Modelled variants of a nanobody against a HicA family toxin

E54 stands out at this site as the only acidic side chain, set on a strand of the target, a HicA family toxin from Pleosporales. Around it lie a small, flexible loop (R55, A56, G57, T58, G59), a greasy and aromatic patch (F40, W87, F88, W90, V94), the basic R89, and the chain start at M1 and K2. A binder here must satisfy one negative charge while covering flat, hydrophobic surface.

Target sequence: MKVNKRSYGTLRAMFPNTPEERRKEVDWDVFVAALGEAGFAARSGGGSMVSFKERAGTGTIIFHKPHPTPKIDPIMLQSMGKRMNKWFRWHRGVFAVVEKGDLD

The binder is a nanobody, numbered sequentially along its chain rather than by an antibody scheme.

Starting binder sequence: QVQLVETGGGLVQAGGSLRLSCAASGSISSIYRMGWFRQAPGKEREFVATIRWSGDDTYYADSVKGRFTISRDNGKNMVYLQMHSLKPEDTAIYYCAAISYAGSARAEYFQYWGQGTQVTVSS

Predicted complex (target, then binder):
């Protein structure tokens, strides 16, 4: 799956392999954009619940937007990764960066 | 490893019908979705339809909605593309493909490919 550099950093941090990745904190809006680029469209479910749906299917997963600060801490981000693996078979190896000149 | 083999291609008149089949073998438990793509001469491969390997979750390109139906045979490791109301612009090599994870319906994300079967729609 080819994604832009910001989304790649976010998605790889869901499946961390380096100390930098294991401590990565991600803004909620950056996470939503990353999942959108990876094929999951966000829809508010009311309150802090956000439903993420496969664009090319009907698979759905719910994540809660953090409060009071809309930042996903590293432990939460890795927990989200485990759930994406369980239900959607995501893993670290599925992501790649778009080639230079494709998108900036 | 997954091996995919397409059958059922041929020549058909416009307005006609055709059914393509794809047999999957090998590490089939790793499959998340199966799909059909097509490639006309001088064009890039385009998405046609996809189905979740373990269910009825289907998704179609706008150009084939209402005319094509993707399905699977439970227990036979087969995926089908039933094509109705065929048009000359449906002429292409049709490829069966498989992917091991959820994502978009873009050809570059699919990991396993059949050799293709020719479909030719005459006017």
């Amino acid at each position: 799956m080819k994604v832009n550099k910001r989304s790649y950093g976010t998605l790889r941090a869901m499946f961390p392999n380096t100390p930098e990745e294991r401590r990565k904190e991600v803004d909620w809006d950056v996470f939503v954009a990353a999942l959108g680029e990876a094929g999951f469209a966000a829809r508010s479910g009311g309150g802090s619940m956000v439903s993420f749906k496969e664009r090319a299917g009907t698979g759905t997963i719910i994540f809660h937007k953090p409060h009071p600060t809309p930042k996903i801490d590293p432990i939460m981000l890795q927990s989200m990764g485990k759930r994406m693996n369980k239900w959607f078979r995501w893993h670290r190896g599925v992501f790649a960066v778009v080639e230079k000149g494709d998108l900036d | 490893q997954v091996q995919l083999v397409e059958t059922g291609g041929g020549l058909v008149q416009a307005g006609g019908s055709l059914r393509l089949s794809c047999a999957a073998s090998g590490s089939i438990s790793s499959i998340y979705r199966m799909g059909w793509f097509r490639q006309a001469p001088g064009k890039e491969r385009e998405f046609v339809a996809t189905i979740r390997w373990s269910g009825d979750d289907t998704y179609y390109a706008d150009s084939v909605k209402g005319r094509f139906t993707i399905s699977r045979d439970n227990g036979k490791n087969m995926v089908y593309l039933q094509m109705h109301s065929l048009k000359p612009e449906d002429t292409a090599i049709y490829y069966c493909a498989a992917i091991s994870y959820a994502g978009s319906a873009r050809a570059e994300y699919f990991q396993y490919w059949g050799q293709g079967t020719q479909v030719t729609v005459s006017s």

In the starting model, binder Y32 in CDR1 hydrogen-bonds to target E54, D57 in CDR2 holds the loop at T58, and CDR3 lays Y101, A102 and Y109 across the hydrophobic patch and chain start. Structures and binding effects alike are calculated here, and only experiment could confirm them. Each mutant is compared with the working design, the best so far, which changes only when a mutant is predicted to bind better.

The first mutant carries S30D in CDR1 and D57T in CDR2. According to the structural model, S30D/D57T greatly decreases binding to the target. D30 keeps the backbone hydrogen bond that S30 makes to target R89. D57 packs on G57 and T58 and hydrogen-bonds to T58, whereas T57 only packs on T58. The lost polar contacts may contribute, although the two edits are not separated.

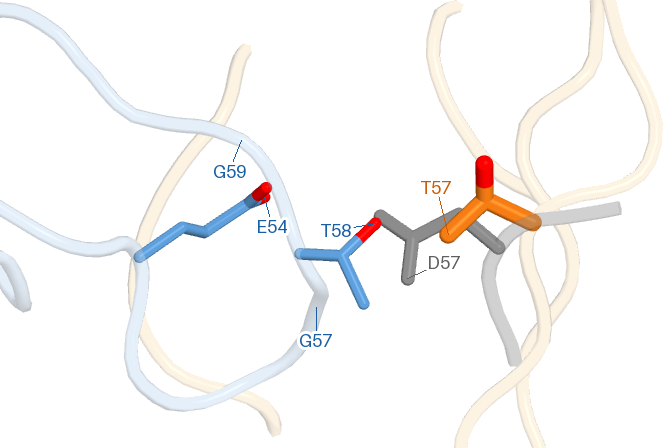
Close-up of D57T with target residues E54, G57, T58 and G59 (old side chain gray, new one orange, target blue). The close-ups each come from a single predicted structure, whose polar contacts are dashed; a bond that most other predictions lack is treated as absent in the text.

The next mutant combines R33Y in CDR1 with Y101I in CDR3. With R33Y/Y101I, the predicted affinity of the binder for the target falls steeply. In the working design, R33 hydrogen-bonds to the backbone of target A56, and Y101 packs on M1, R89 and V94. The model gives the mutant no reliable placement, so its new contacts cannot be read. Losing a positive charge near E54 and an aromatic ring is a plausible cause.

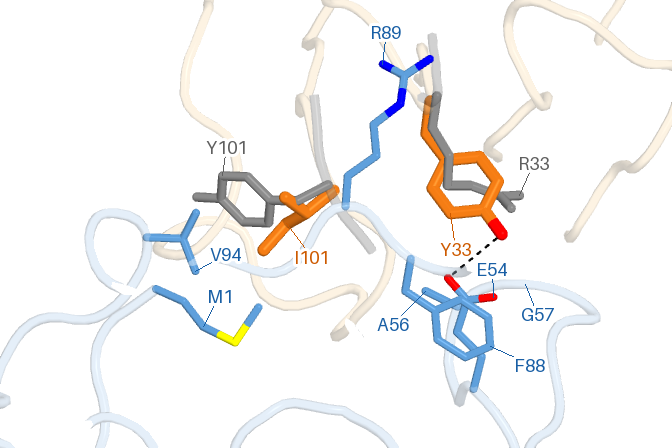
Close-up of R33Y and Y101I with target residues M1, E54, A56, G57, F88, R89 and V94.

S30G and Y32R both fall in CDR1. Predicted affinity after S30G/Y32R stands far below that of the working design. Y32 hydrogen-bonds to target E54 and packs on F88 and R89. Arginine could in principle pair with E54, but it brings a positive charge towards R89 and gives up the ring, which may outweigh that gain. The binding pose is uncertain, so this remains an inference.

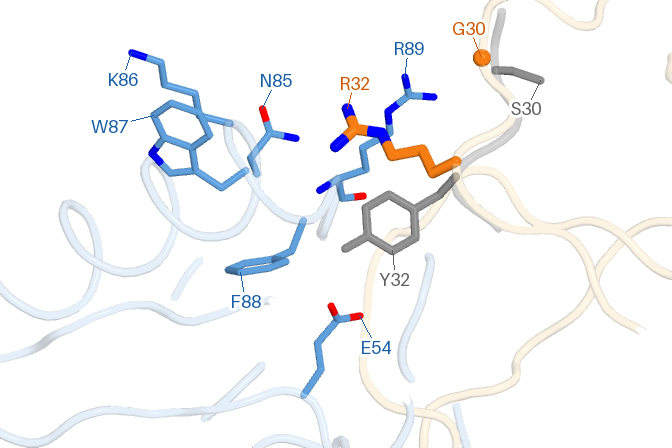
Close-up of S30G and Y32R, laid onto the earlier design's pose, with target residues E54, N85, K86, W87, F88 and R89.

Another CDR1 mutant pairs S30Y with I31S. Scored by the model, the S30Y/I31S variant is strongly detrimental. S30 offers target R89 a backbone hydrogen bond, and I31 has only a marginal contact with the same residue. No dependable arrangement emerges for the mutant. The bulk of tyrosine may be hard to fit at position 30, but the contacts cannot show this.

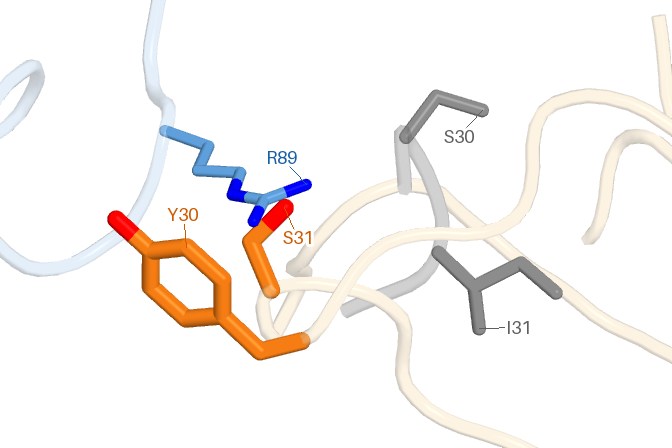
Close-up of S30Y and I31S, laid onto the earlier design's pose, with target residue R89.

S30Y appears again, now with Y32Q in CDR1 and Y101F in CDR3. Bearing the S30Y/Y32Q/Y101F edits, the binder is predicted to bind the target much less strongly. Glutamine at 32 could still hydrogen-bond but has no ring to set against target F88, while F101 keeps its ring and loses only the hydroxyl. The missing ring at 32 is one possible reason. With the pose unresolved, the three effects stay entangled.

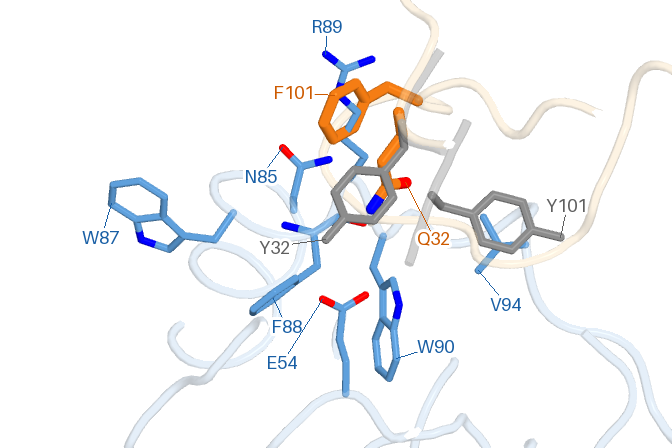
Close-up of Y32Q and Y101F, laid onto the earlier design's pose, with target residues E54, N85, W87, F88, R89, W90 and V94.

The next mutant joins I28V in CDR1 to A105V in CDR3. The I28V/A105V variant's predicted binding to the target outperforms the working design, and both edits are carried forward. Residue 28 has no steady target contact before or after. A105 only grazes target A56, whereas V105 packs against it, and binder R52 gains a salt bridge with E54. The larger nonpolar side chain at 105 probably helps, though I28V is not tested apart from it.

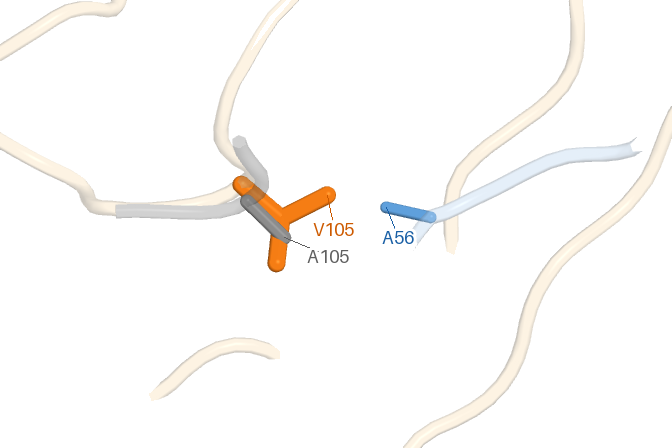
Close-up of A105V with target residue A56.

From this updated design, one mutant changes Y59Q in CDR2 and Y101K and A102P in CDR3. According to the structural model, Y59Q/Y101K/A102P greatly decreases binding to the target. Y59 packs on target A56, Y101 on M1, R89 and V94, and A102 pairs backbone to backbone with F88. Proline cannot donate a backbone hydrogen bond, and K101 places a positive charge near R89. Either could hurt, but the model offers no trustworthy pose to decide between them.

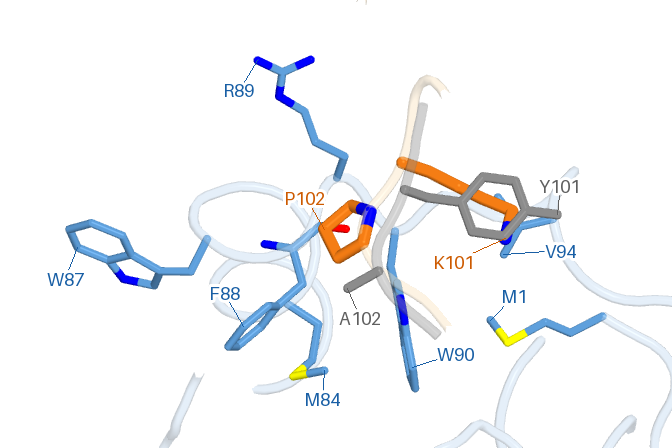
Close-up of Y101K and A102P, laid onto the earlier design's pose, with target residues M1, M84, W87, F88, R89, W90 and V94.

S29W in CDR1 joins S100E and Y101A in CDR3. With S29W/S100E/Y101A, the predicted affinity of the binder for the target drops sharply. W29 loses the backbone hydrogen bond that S29 makes to target R89, and E100, like S100, hardly reaches that residue. A101 contacts R89, W90 and V94 but no longer M1, and R52 loses its salt bridge with E54. Fewer polar contacts may explain the fall, without singling out an edit.

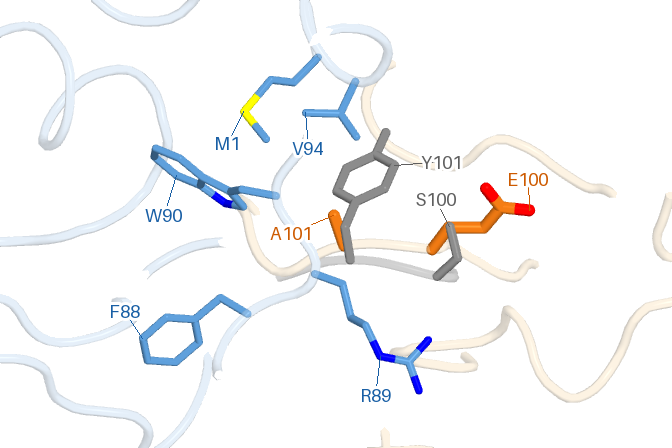
Close-up of S100E and Y101A with target residues M1, F88, R89, W90 and V94.

One mutant spans all three loops, with S30A, D57N and Y109S. Predicted affinity after S30A/D57N/Y109S stands far below that of the working design. A30 keeps its backbone hydrogen bond to target R89, and N57 keeps the packing and hydrogen bonds at G57 and T58. S109 loses the hydrogen bond to the backbone of K2 and most of its hold on M1. Binder Y32, R33 and R52 also lose their polar links to E54, which is the likelier source of the loss.

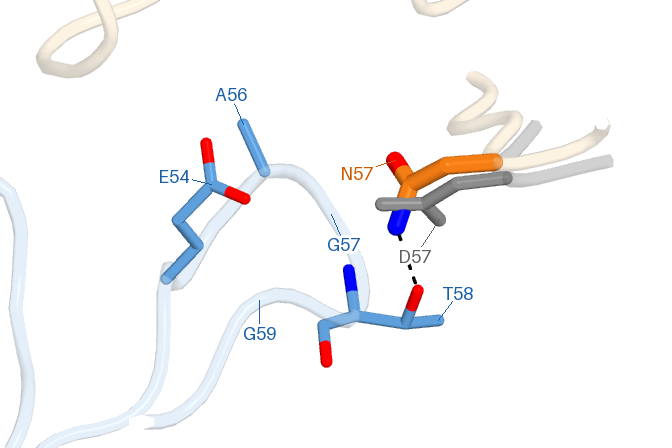
Close-up of D57N with target residues E54, A56, G57, T58 and G59.

R52S and Y59F both lie in CDR2. Scored by the model, the R52S/Y59F variant is again strongly detrimental. F59 still packs on target A56, as Y59 does. S52 makes no steady contact, so the salt bridge from R52 to E54 disappears, and that from R33 goes too. Loss of positive charge beside the acid is the natural suspect, though Y59F cannot be cleared.

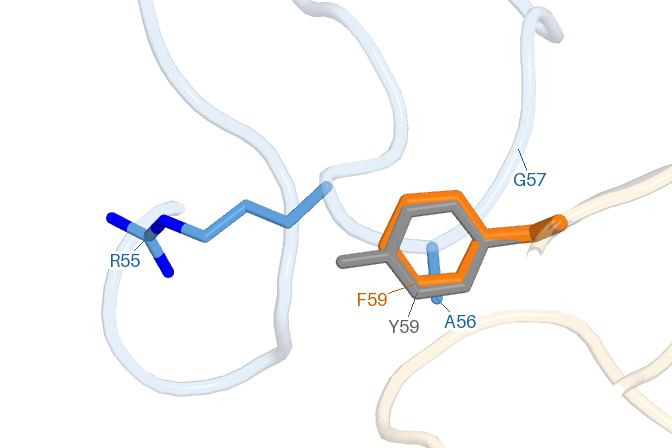
Close-up of Y59F with target residues R55, A56 and G57.

In CDR3, a mutant carries Y101W and Y109M. Bearing the Y101W/Y109M edits, the binder is predicted to bind the target less strongly. W101 still packs on target R89 and V94 but leaves M1. M109 packs on M1 and K2, yet the side-chain hydrogen bond from Y109 to the K2 backbone is gone. That lost bond is a reasonable explanation, since methionine has no hydroxyl.

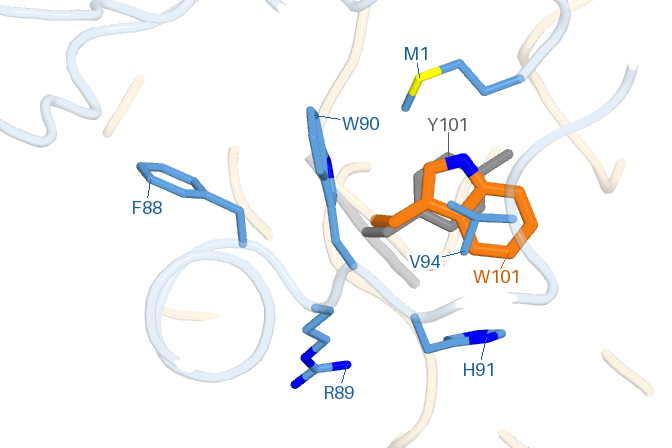
Close-up of Y101W with target residues M1, F88, R89, W90, H91 and V94.

S30P in CDR1 is paired with G55T in CDR2. The S30P/G55T variant's predicted binding to the target outperforms the working design, and both edits are kept. P30 retains the backbone hydrogen bond to target R89, and residue 55 has no steady contact before or after. R52 exchanges its salt bridge with E54 for a hydrogen bond to the W87 backbone. These contacts do not clearly account for the gain; a stiffer loop at proline is one possibility.

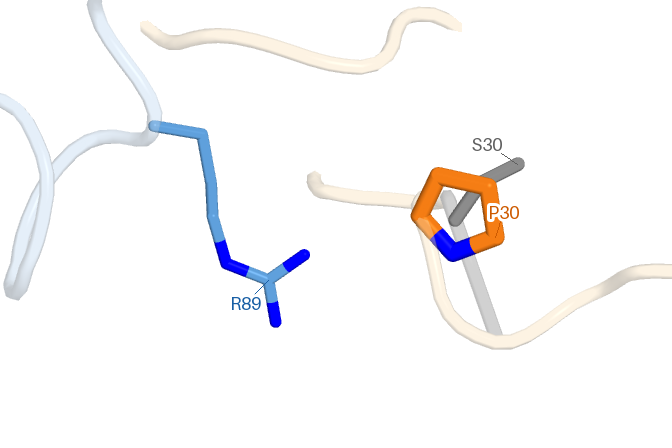
Close-up of S30P with target residue R89.

Another mutant carries Y59Q in CDR2 and Y101D in CDR3. According to the structural model, Y59Q/Y101D greatly decreases binding to the target. Y59 packs on target A56 and Y101 on M1, R89 and V94. Both edits replace an aromatic ring with a smaller polar group, which suits nonpolar neighbours such as V94 poorly. D101 might attract R89, but no reliable pose shows that it does.

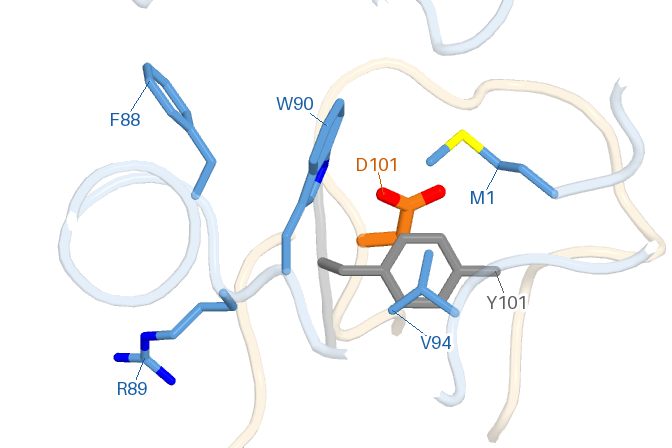
Close-up of Y101D, laid onto the earlier design's pose, with target residues M1, F88, R89, W90 and V94.

Y59F in CDR2 comes with A102F and V105L in CDR3. With Y59F/A102F/V105L, the predicted affinity of the binder for the target falls heavily. A102 packs on target F40 and F88 and makes backbone hydrogen bonds to F88 and W90. The model cannot settle the mutant's position. Phenylalanine is much larger than alanine, so crowding at 102 is a fair guess, but the edits are not separated.

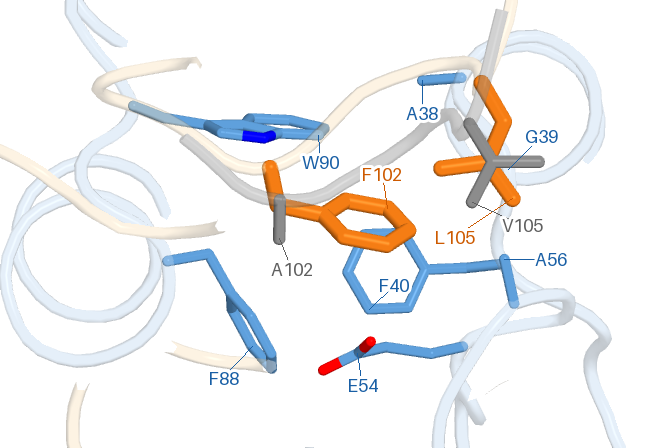
Close-up of A102F and V105L with target residues A38, G39, F40, E54, A56, F88 and W90.

I31V in CDR1 accompanies D57L in CDR2. Predicted affinity after I31V/D57L stands far below that of the working design. I31 contributes only a slight contact with target R89, whereas D57 hydrogen-bonds to T58. Leucine cannot form such side-chain hydrogen bonds, a likely cost even though D57 sits near the like-charged E54. The mutant's own contacts remain unresolved.

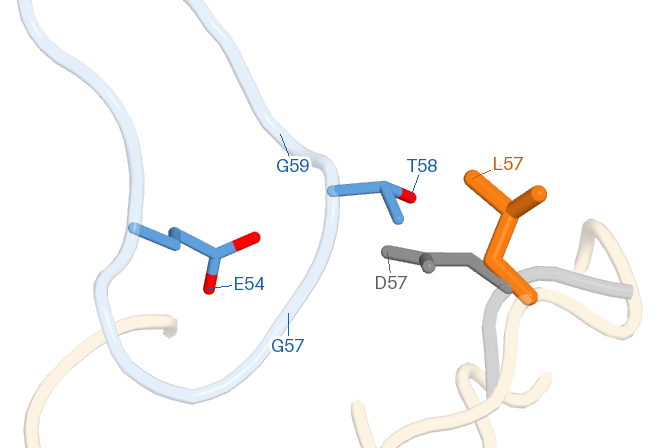
Close-up of D57L with target residues E54, G57, T58 and G59.

A mutant with A102S and S104G in CDR3 also carries Q111E, near the end of that loop. Scored by the model, the A102S/S104G/Q111E variant is beneficial, and it becomes the working design. S102 keeps the packing on target F40 and F88 and the backbone bonds to F88 and W90, and adds a hydrogen bond to E54. G104 has only a faint contact, and E111 none that is steady. The small polar group at 102 is the clearest candidate for the gain.

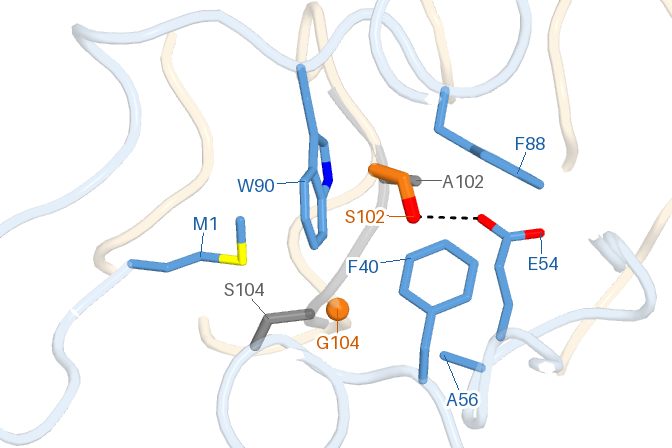
Close-up of A102S and S104G with target residues M1, F40, E54, A56, F88 and W90.

This last mutant is the best design overall, predicted to bind far more strongly than the start. It combines I28V, S30P, G55T, A102S, S104G, A105V and Q111E.

Final binder sequence: QVQLVETGGGLVQAGGSLRLSCAASGSVSPIYRMGWFRQAPGKEREFVATIRWSTDDTYYADSVKGRFTISRDNGKNMVYLQMHSLKPEDTAIYYCAAISYSGGVRAEYFEYWGQGTQVTVSS

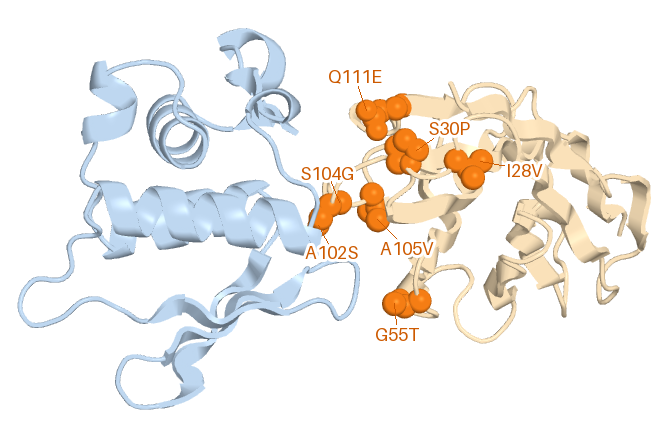
The whole final complex, with the target pale blue, the binder pale orange and the side chains that differ from the start shown as orange spheres.

Taken together, the predictions favor a binder that meets E54 with polar or basic groups and covers the surrounding patch with aromatic rings. Y32 does both, and R33 and R52 supply positive charge nearby. At 57, a side chain able to hydrogen-bond to T58 looks useful, but D57N keeps those bonds in a mutant that still fails, so contacts there are not the whole story. Y101 is best left as tyrosine: every replacement falls short, always in company with other edits. Y109 likewise seems to earn its place by reaching the K2 backbone, and Y59 by covering A56. Position 102 wants a small side chain, with serine favored over alanine, and phenylalanine and proline best avoided. Valine at 105 suits A56. At 30, proline appears only in a gain and tyrosine only in losses, but neither is tested alone. The main things to avoid are stripping charge from around E54, removing rings from the hydrophobic patch, and adding bulk where CDR3 runs close to F88.